Design review of a minibinder against a Pedobacter DinB-like domain-containing protein

Target, the DinB-like protein or possibly one domain of it: MKTETLNKVTETTNELLKVVSALSEEQINKIPFEGSWTAGQVTDHISQSFDGVIKIVNDKAVPTERQPDKKIELIKSIFLDFTTKMSSPEFVLPAQPPHKKETLVDELKSLTKQMTDAINKQELSFIYTDFEIPGFGKFTRLEWINFLIYHMQRHTHQLKNIQQLV

Starting binder, 77 residues: MESIEDEILDLLMFLALQGKKNPEIFKKVREKLKKEGILPSENPEDAIKYVLLFIEKLAKNEPDFWEELEKIFSKKR

Predicted starting complex, target first:
Amino acid sequence: MKTETLNKVTETTNELLKVVSALSEEQINKIPFEGSWTAGQVTDHISQSFDGVIKIVNDKAVPTERQPDKKIELIKSIFLDFTTKMSSPEFVLPAQPPHKKETLVDELKSLTKQMTDAINKQELSFIYTDFEIPGFGKFTRLEWINFLIYHMQRHTHQLKNIQQLV
Amino acid sequence: MESIEDEILDLLMFLALQGKKNPEIFKKVREKLKKEGILPSENPEDAIKYVLLFIEKLAKNEPDFWEELEKIFSKKR
């Protein structure tokens, strides 16, 4: 459980860092097409999400008798099916100041260490009870970490597409 | 965003983080939905419908908070 989760986080963040590091600061701040985020905005968004999940993982949780990974397949199933049945309201991030590449890279490295430390410290099978995503119920620490991993993987794919356009 | 899936995943992550920071607001909205007979489901389609109804209720009952969230999540010309 911990070793597999550590490997997934490390592999995911290494791929993300590789893409971000390959872009110049000018490319990071270039809008690739109308209505799109810049690579800097995407990377900053990932960092904010990363920090938020670290705080959840380090917060109090309790034992549960259910499988600690039970909802991961539910999350995957919803996203694969949702595109054919429902659409979310359209949202656009506010404009942000230009991003500094070195700051984005250093922040991602720091967050990766904080997450790997949290994974080593915490019981990943414990369930977090103070909050749940509306409609999805309560997640274990393992499920929160995997939700973050999916979020990062999707945005890393987005960054690779931006890389080809800037 | 390149796909609807990416937008839904971002919306879910955003709601999770905002609910963590603002638990009483989210609790009030959940209770209003519960009083209307609208409950969470482990059925995938119903879970997404619940999220959309939750957003609608949040926007109606907490419009200043919702406007702040829209600014964070949205970018406008």

The target site combined helices and loops. It offered nonpolar side chains, including Ile56, Ile78, Met86, Phe131, Phe136 and Phe147, alongside polar ones such as His45, Asp59, Glu132 and Arg154. All structures and effects on binding were computed rather than measured, with each outcome reflecting a model's assessment of the interface. Each step altered the best design so far, called the parent.

The first step, p.Arg30Ile, changed helix 2 of a starting binder that had no reliable placement on the target. It was predicted to be deleterious. The variant could not be placed either, so contacts offered no explanation.

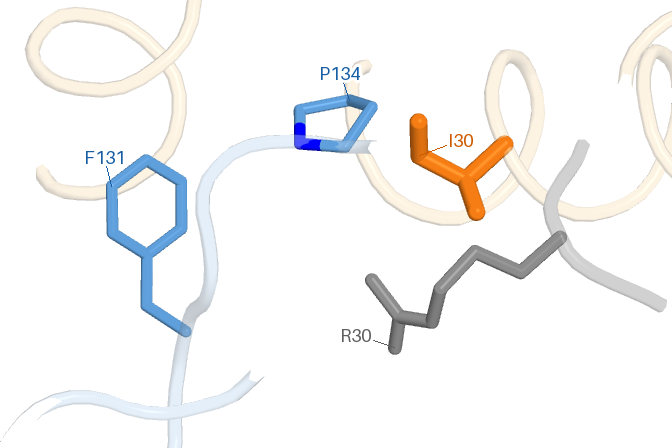
The p.Arg30Ile replacement, with the old side chain in gray, the new one in orange, and target Phe131 and Pro134 in blue. Throughout, dashed lines are the polar contacts of just the one model drawn; the discussion ignores those that don't recur across predictions.

Next, p.Lys71Trp + p.Phe73Lys changed two helix 4 residues without assignable partners. Predicted affinity fell, and the binding mode remained uncertain.

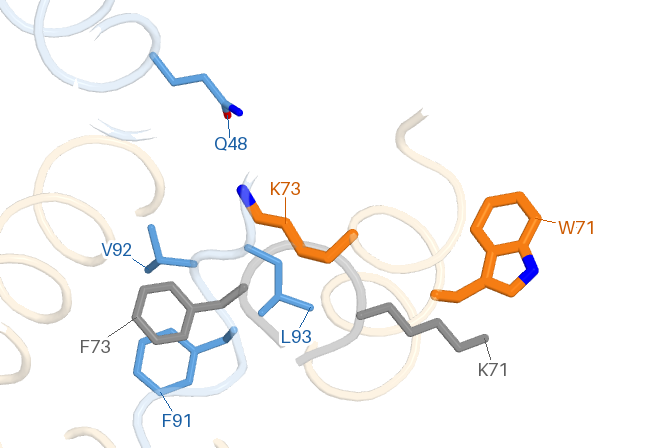
The p.Lys71Trp + p.Phe73Lys pair near target Gln48, Phe91 and Leu93, with the parent overlaid on the variant's pose.

The charge reversals p.Glu7Lys + p.Lys75Glu affected helices 1 and 4, where contacts were likewise undefined. They were expected to hurt. No dependable arrangement emerged, and the starting design remained the parent.

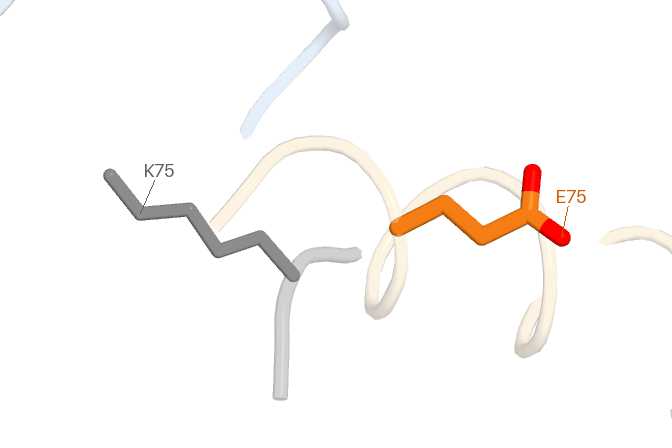
The p.Lys75Glu replacement, with the parent overlaid on the variant's pose and no target residue close enough to draw.

In helix 1, p.Lys20Tyr replaced a lysine with no established partner. Predicted affinity rose sharply, and the variant became the parent. The binder now had a defined pose, with Tyr20 against target Ile56, Asp59 and Phe131 and hydrogen-bonded to Asp59. Tyrosine probably suited this mixed patch because its ring covered nonpolar surface while its hydroxyl could engage the carboxylate.

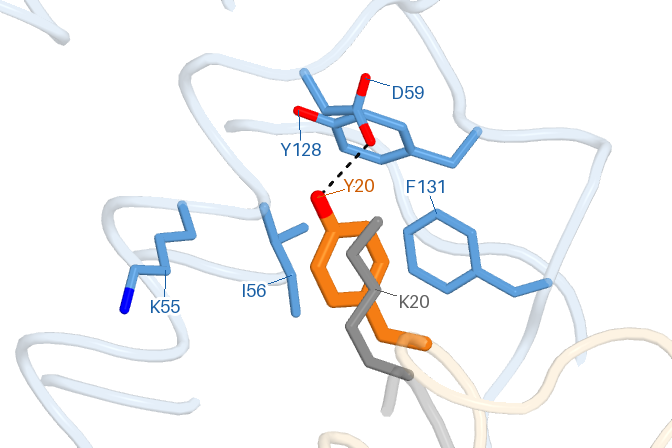
The p.Lys20Tyr replacement among target Ile56, Asp59, Tyr128 and Phe131.

In p.Leu17Glu + p.Lys76Phe, the helix 1 leucine had rested on target Gly52, while the helix 4 lysine had grazed target Pro94. The pair was predicted to be very harmful, and the pose became unreliable. Burying a charge at binder position 17 was a plausible cause, though it was not tested alone.

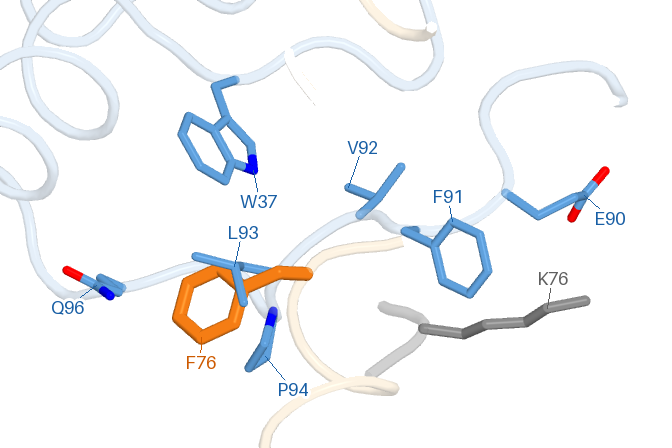
The p.Lys76Phe replacement near target Trp37, Phe91 and Pro94, with the variant overlaid on the parent's pose.

The step p.Glu2Asp + p.Val51Phe + p.Phe73Val changed a loop glutamate without a consistent partner, a helix 3 valine skimming target Pro134 and Phe136, and a helix 4 phenylalanine against target Phe91. The result was a poorer predicted binder. Phe51 met target Ile133 and Pro134, and Val73 still reached target Phe91. Gains and losses elsewhere obscured the cause.

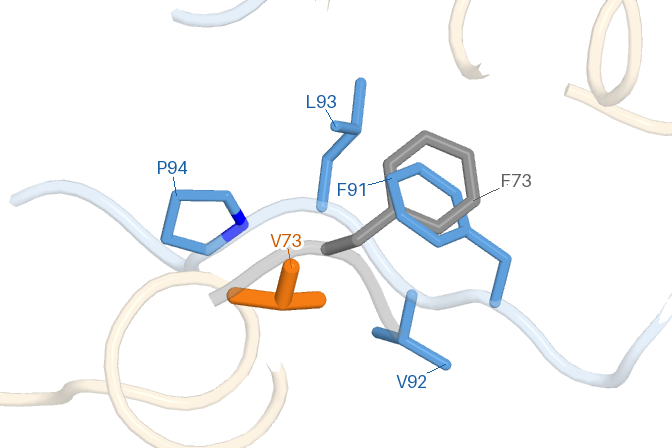
The p.Phe73Val replacement beside target Phe91 to Pro94, with the parent overlaid on the variant's pose.

In helix 2, p.Arg30Glu replaced an arginine that formed a salt bridge with target Glu132. Predicted affinity dropped. The new glutamate lay close to that same acid, probably turning attraction into repulsion.

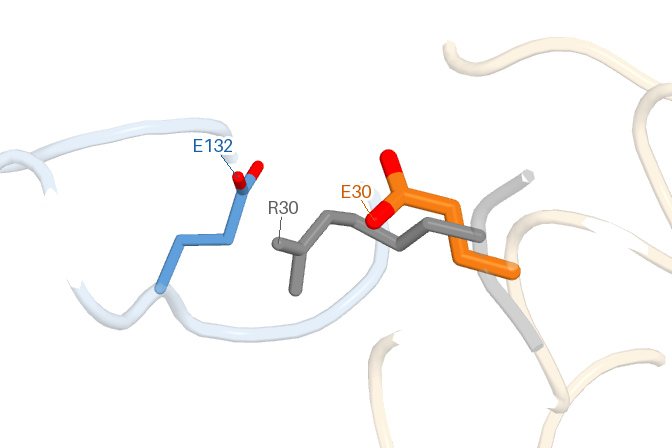
The p.Arg30Glu replacement beside target Glu132.

With p.Ile4Ala + p.Glu5Tyr, helix 1 exchanged an isoleucine brushing target Met86 and a glutamate against target Phe82. The pair was predicted to be beneficial and was carried forward. In a shifted pose, Ala4 nestled against target Met86, Ser87 and Ser88. Tyr5 contacted target Asp81, Thr84, Met86 and Arg154 and hydrogen-bonded to the target's Ile78 backbone. A small side chain beside a long aromatic one may have fitted this surface more closely, but their contributions were not separated.

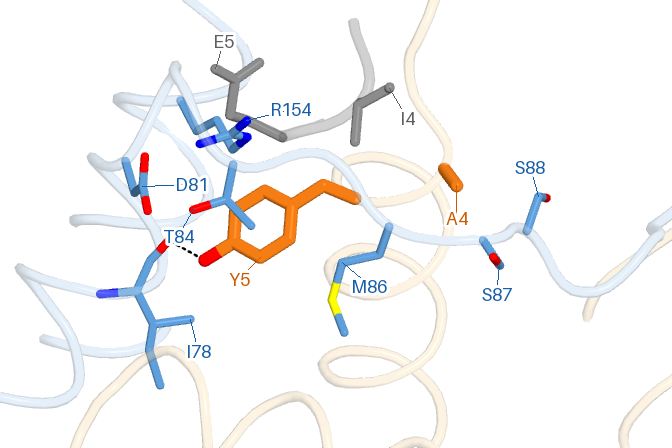
The p.Ile4Ala + p.Glu5Tyr pair near target Ile78, Met86 and Arg154, with the old binder overlaid on the new pose.

Also in helix 1, p.Tyr5Pro + p.Met13Phe replaced that tyrosine and a methionine lodged against target Ser49, Phe147 and His151. This was predicted to be strongly deleterious, leaving no trustworthy pose. Proline could have disturbed the helix while removing the tyrosine's contacts, and a rigid ring may have fitted poorly where methionine could flex.

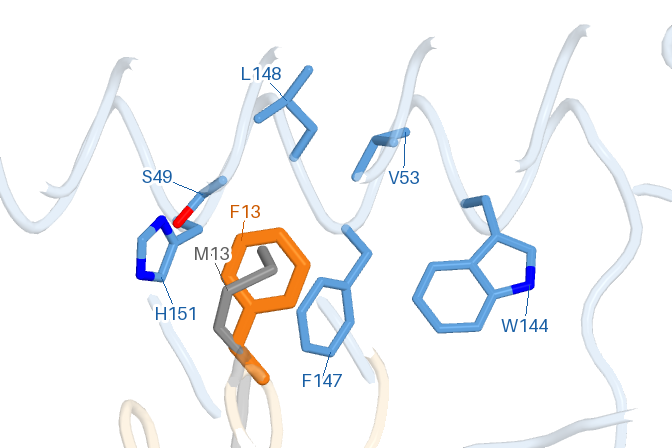
The p.Met13Phe replacement among target Ser49, Val53, Phe147 and His151.

Before p.Ala47Thr + p.Lys76Arg, the helix 3 alanine lightly touched target Ile78 and Gly135, and the lysine made a backbone hydrogen bond with target Gln96. The combination was expected to help and became the parent. Thr47 sat against target Ile78, Gly135 and Phe136, while Arg76 reached target Trp37, His45 and Gln48, hydrogen-bonding to His45. Threonine's extra bulk, arginine's broad hydrogen-bonding group, or both may have outweighed the lost bonds to target Gln96.

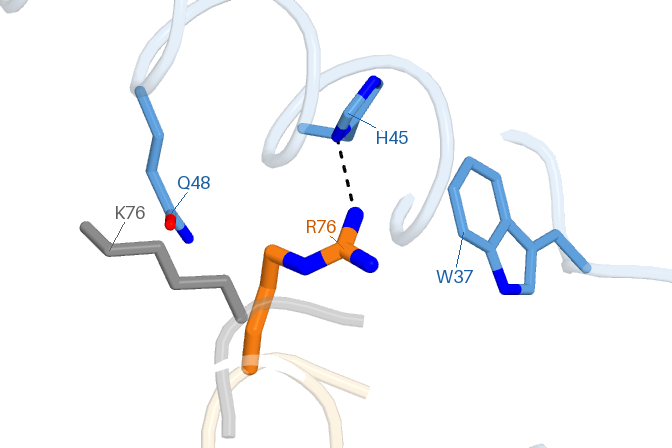
The p.Lys76Arg replacement beside target Trp37, His45 and Gln48.

The step p.Gly19Leu + p.Glu42Pro changed a helix 1 glycine just within reach of target Phe131 and a loop glutamate grazing target Lys70 and Leu74. It was predicted to be harmful. Leu19 covered target Phe131 and Pro134, but binder Pro23 lost Phe131 and binder Asp10 lost target Trp37, while Pro42 stayed peripheral. The added bulk may have displaced existing packing.

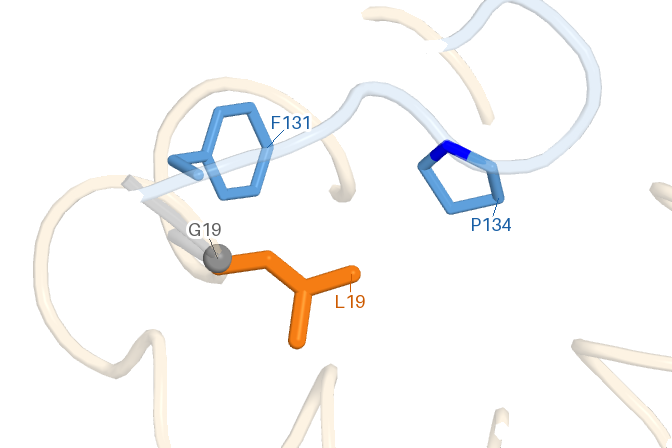
The p.Gly19Leu replacement beside target Phe131 and Pro134.

In p.Ala4Glu + p.Val51Ile, the alanine had lain along target Met86 to Ser88, and the valine had skimmed target Pro134. The pair was predicted to be neutral and was not kept. Both new residues made only glancing contacts, suggesting that close packing at binder position 4 was dispensable or was offset by binder Ile8 reaching target Ser88.

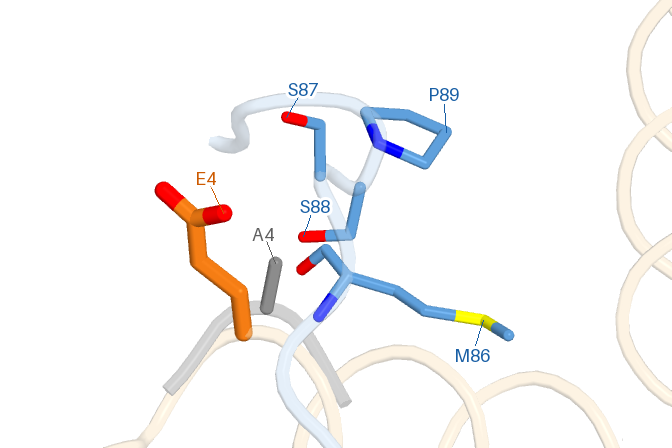
The p.Ala4Glu replacement along target Met86 to Pro89.

Next came p.Leu11His + p.Tyr20Phe + p.Leu52Val. The leucines, in helices 1 and 3, had contacted target Phe91 and Met86 respectively, and the tyrosine had bonded to target Asp59. Predicted affinity fell steeply, and the binder could no longer be placed reliably. Losing the hydroxyl probably mattered, although weaker nonpolar packing at either leucine position could also have been responsible.

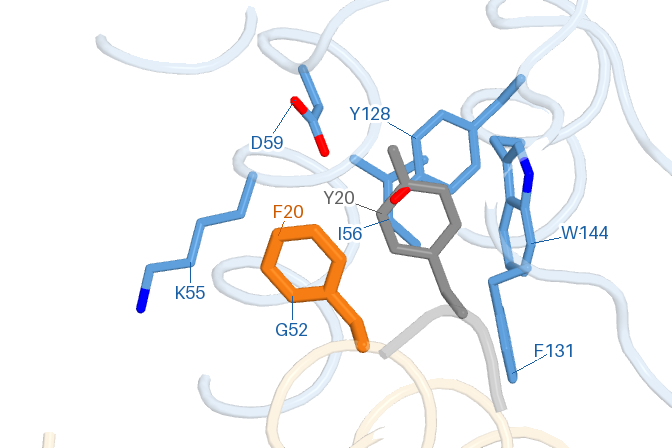
The p.Tyr20Phe replacement among target Ile56, Asp59, Tyr128 and Phe131.

The step p.Ala16Ile + p.Leu17Ser + p.Glu42Pro altered a helix 1 alanine against target Ile133, Trp144 and Phe147, its neighbor against target Ser49, Gly52 and Val53, and the peripheral loop glutamate. It gave a much poorer predicted binder. Ile16 added target Phe131, but Ser17 made little contact, binder Leu12 left target Phe136 and Phe147, and binder Tyr20 lost its hydrogen bond. Crowding at one position and a gap at the next may have unseated the helix.

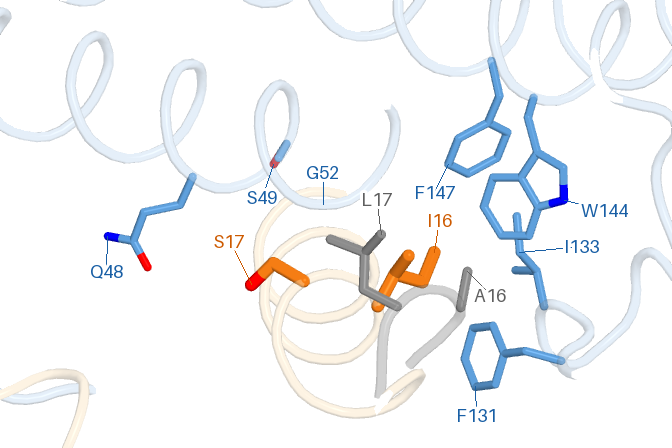
The p.Ala16Ile + p.Leu17Ser replacements near target Ser49, Gly52, Ile133 and Phe147.

In p.Asp10Trp + p.Ile48Met, the helix 1 aspartate had touched target Trp37 and hydrogen-bonded to target His45 and His155, while the helix 3 isoleucine had met target Ile78 and Met86. The pair was expected to hurt badly. The pose shifted, Trp10 kept the aspartate's neighbors without its hydrogen bonds, and Met48 retained only target Ile78. The histidines likely favored a compact acceptor over a bulky ring.

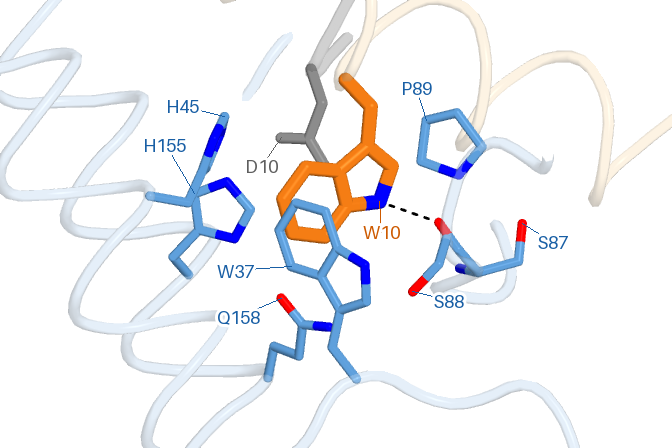
The p.Asp10Trp replacement beside target Trp37, His45 and His155.

Along helix 1, p.Tyr5Glu + p.Asp6Lys + p.Asp10Asn replaced the tyrosine bonded to target Ile78, an aspartate salt-bridged to target Arg154, and the aspartate engaging both target histidines. This was predicted to be highly deleterious, and no credible pose remained. Lysine facing arginine, loss of the ring and altered hydrogen bonding could each have contributed.

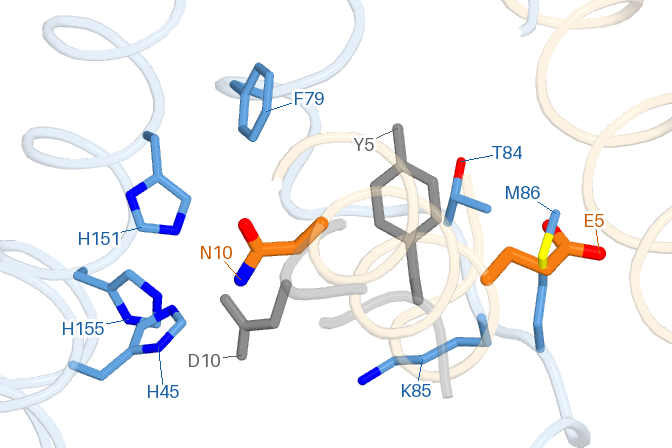
The p.Tyr5Glu + p.Asp10Asn replacements near target His45, Met86 and His155, with the variant overlaid on the parent's pose.

The step p.Met1Gly + p.Phe14Leu + p.Ser74Glu changed a terminal methionine brushing target Phe33, a helix 1 phenylalanine without a consistent partner, and a helix 4 serine grazing target Pro94. It was predicted to be helpful and was kept. Gly1 and Glu74 only skimmed target Phe33 and Ala95 respectively, and Leu14 gained no partner, so the contacts did not explain the gain.

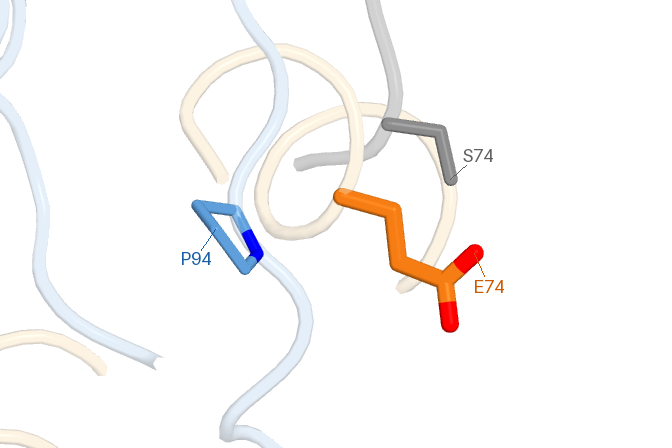
The p.Ser74Glu replacement near target Pro94.

The best design overall carried p.Met1Gly + p.Ile4Ala + p.Glu5Tyr + p.Phe14Leu + p.Lys20Tyr + p.Ala47Thr + p.Ser74Glu + p.Lys76Arg. It was a far better predicted binder than the start, with a confidently modelled interface.

Final binder: GESAYDEILDLLMLLALQGYKNPEIFKKVREKLKKEGILPSENPEDTIKYVLLFIEKLAKNEPDFWEELEKIFEKRR

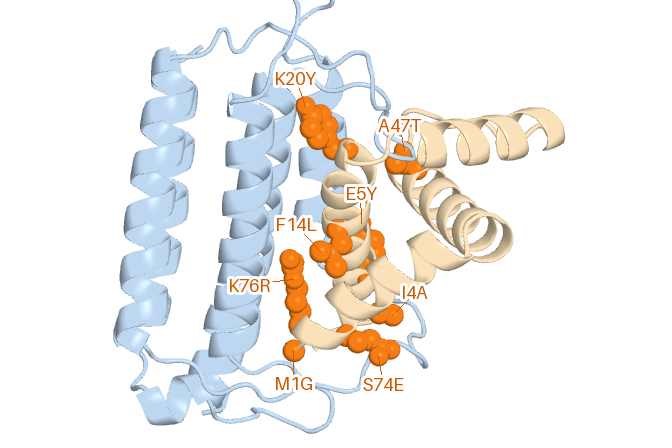
The final complex, with the target in pale blue, the binder in pale orange and side chains differing from the start as orange spheres.

The predictions favored an interface carried by binder helix 1. Tyr20 had the clearest support, offering a ring to target Ile56 and Phe131 and a hydrogen bond to target Asp59. Combined replacements also pointed to tyrosine at binder position 5, aspartates at 6 and 10 facing target Arg154 and the histidines, flexible methionine at 13, small alanine at 16 and nonpolar leucine at 17.

Beyond that helix, the predictions favored a positive charge at binder position 30 opposite target Glu132 and, as a pair, threonine at 47 and arginine at 76. They disfavored like charges across the salt bridges, polar residues at 17, proline at 5 and extra bulk at 10, 13, 16 or 19, although only the charge reversal at 30 was tested alone.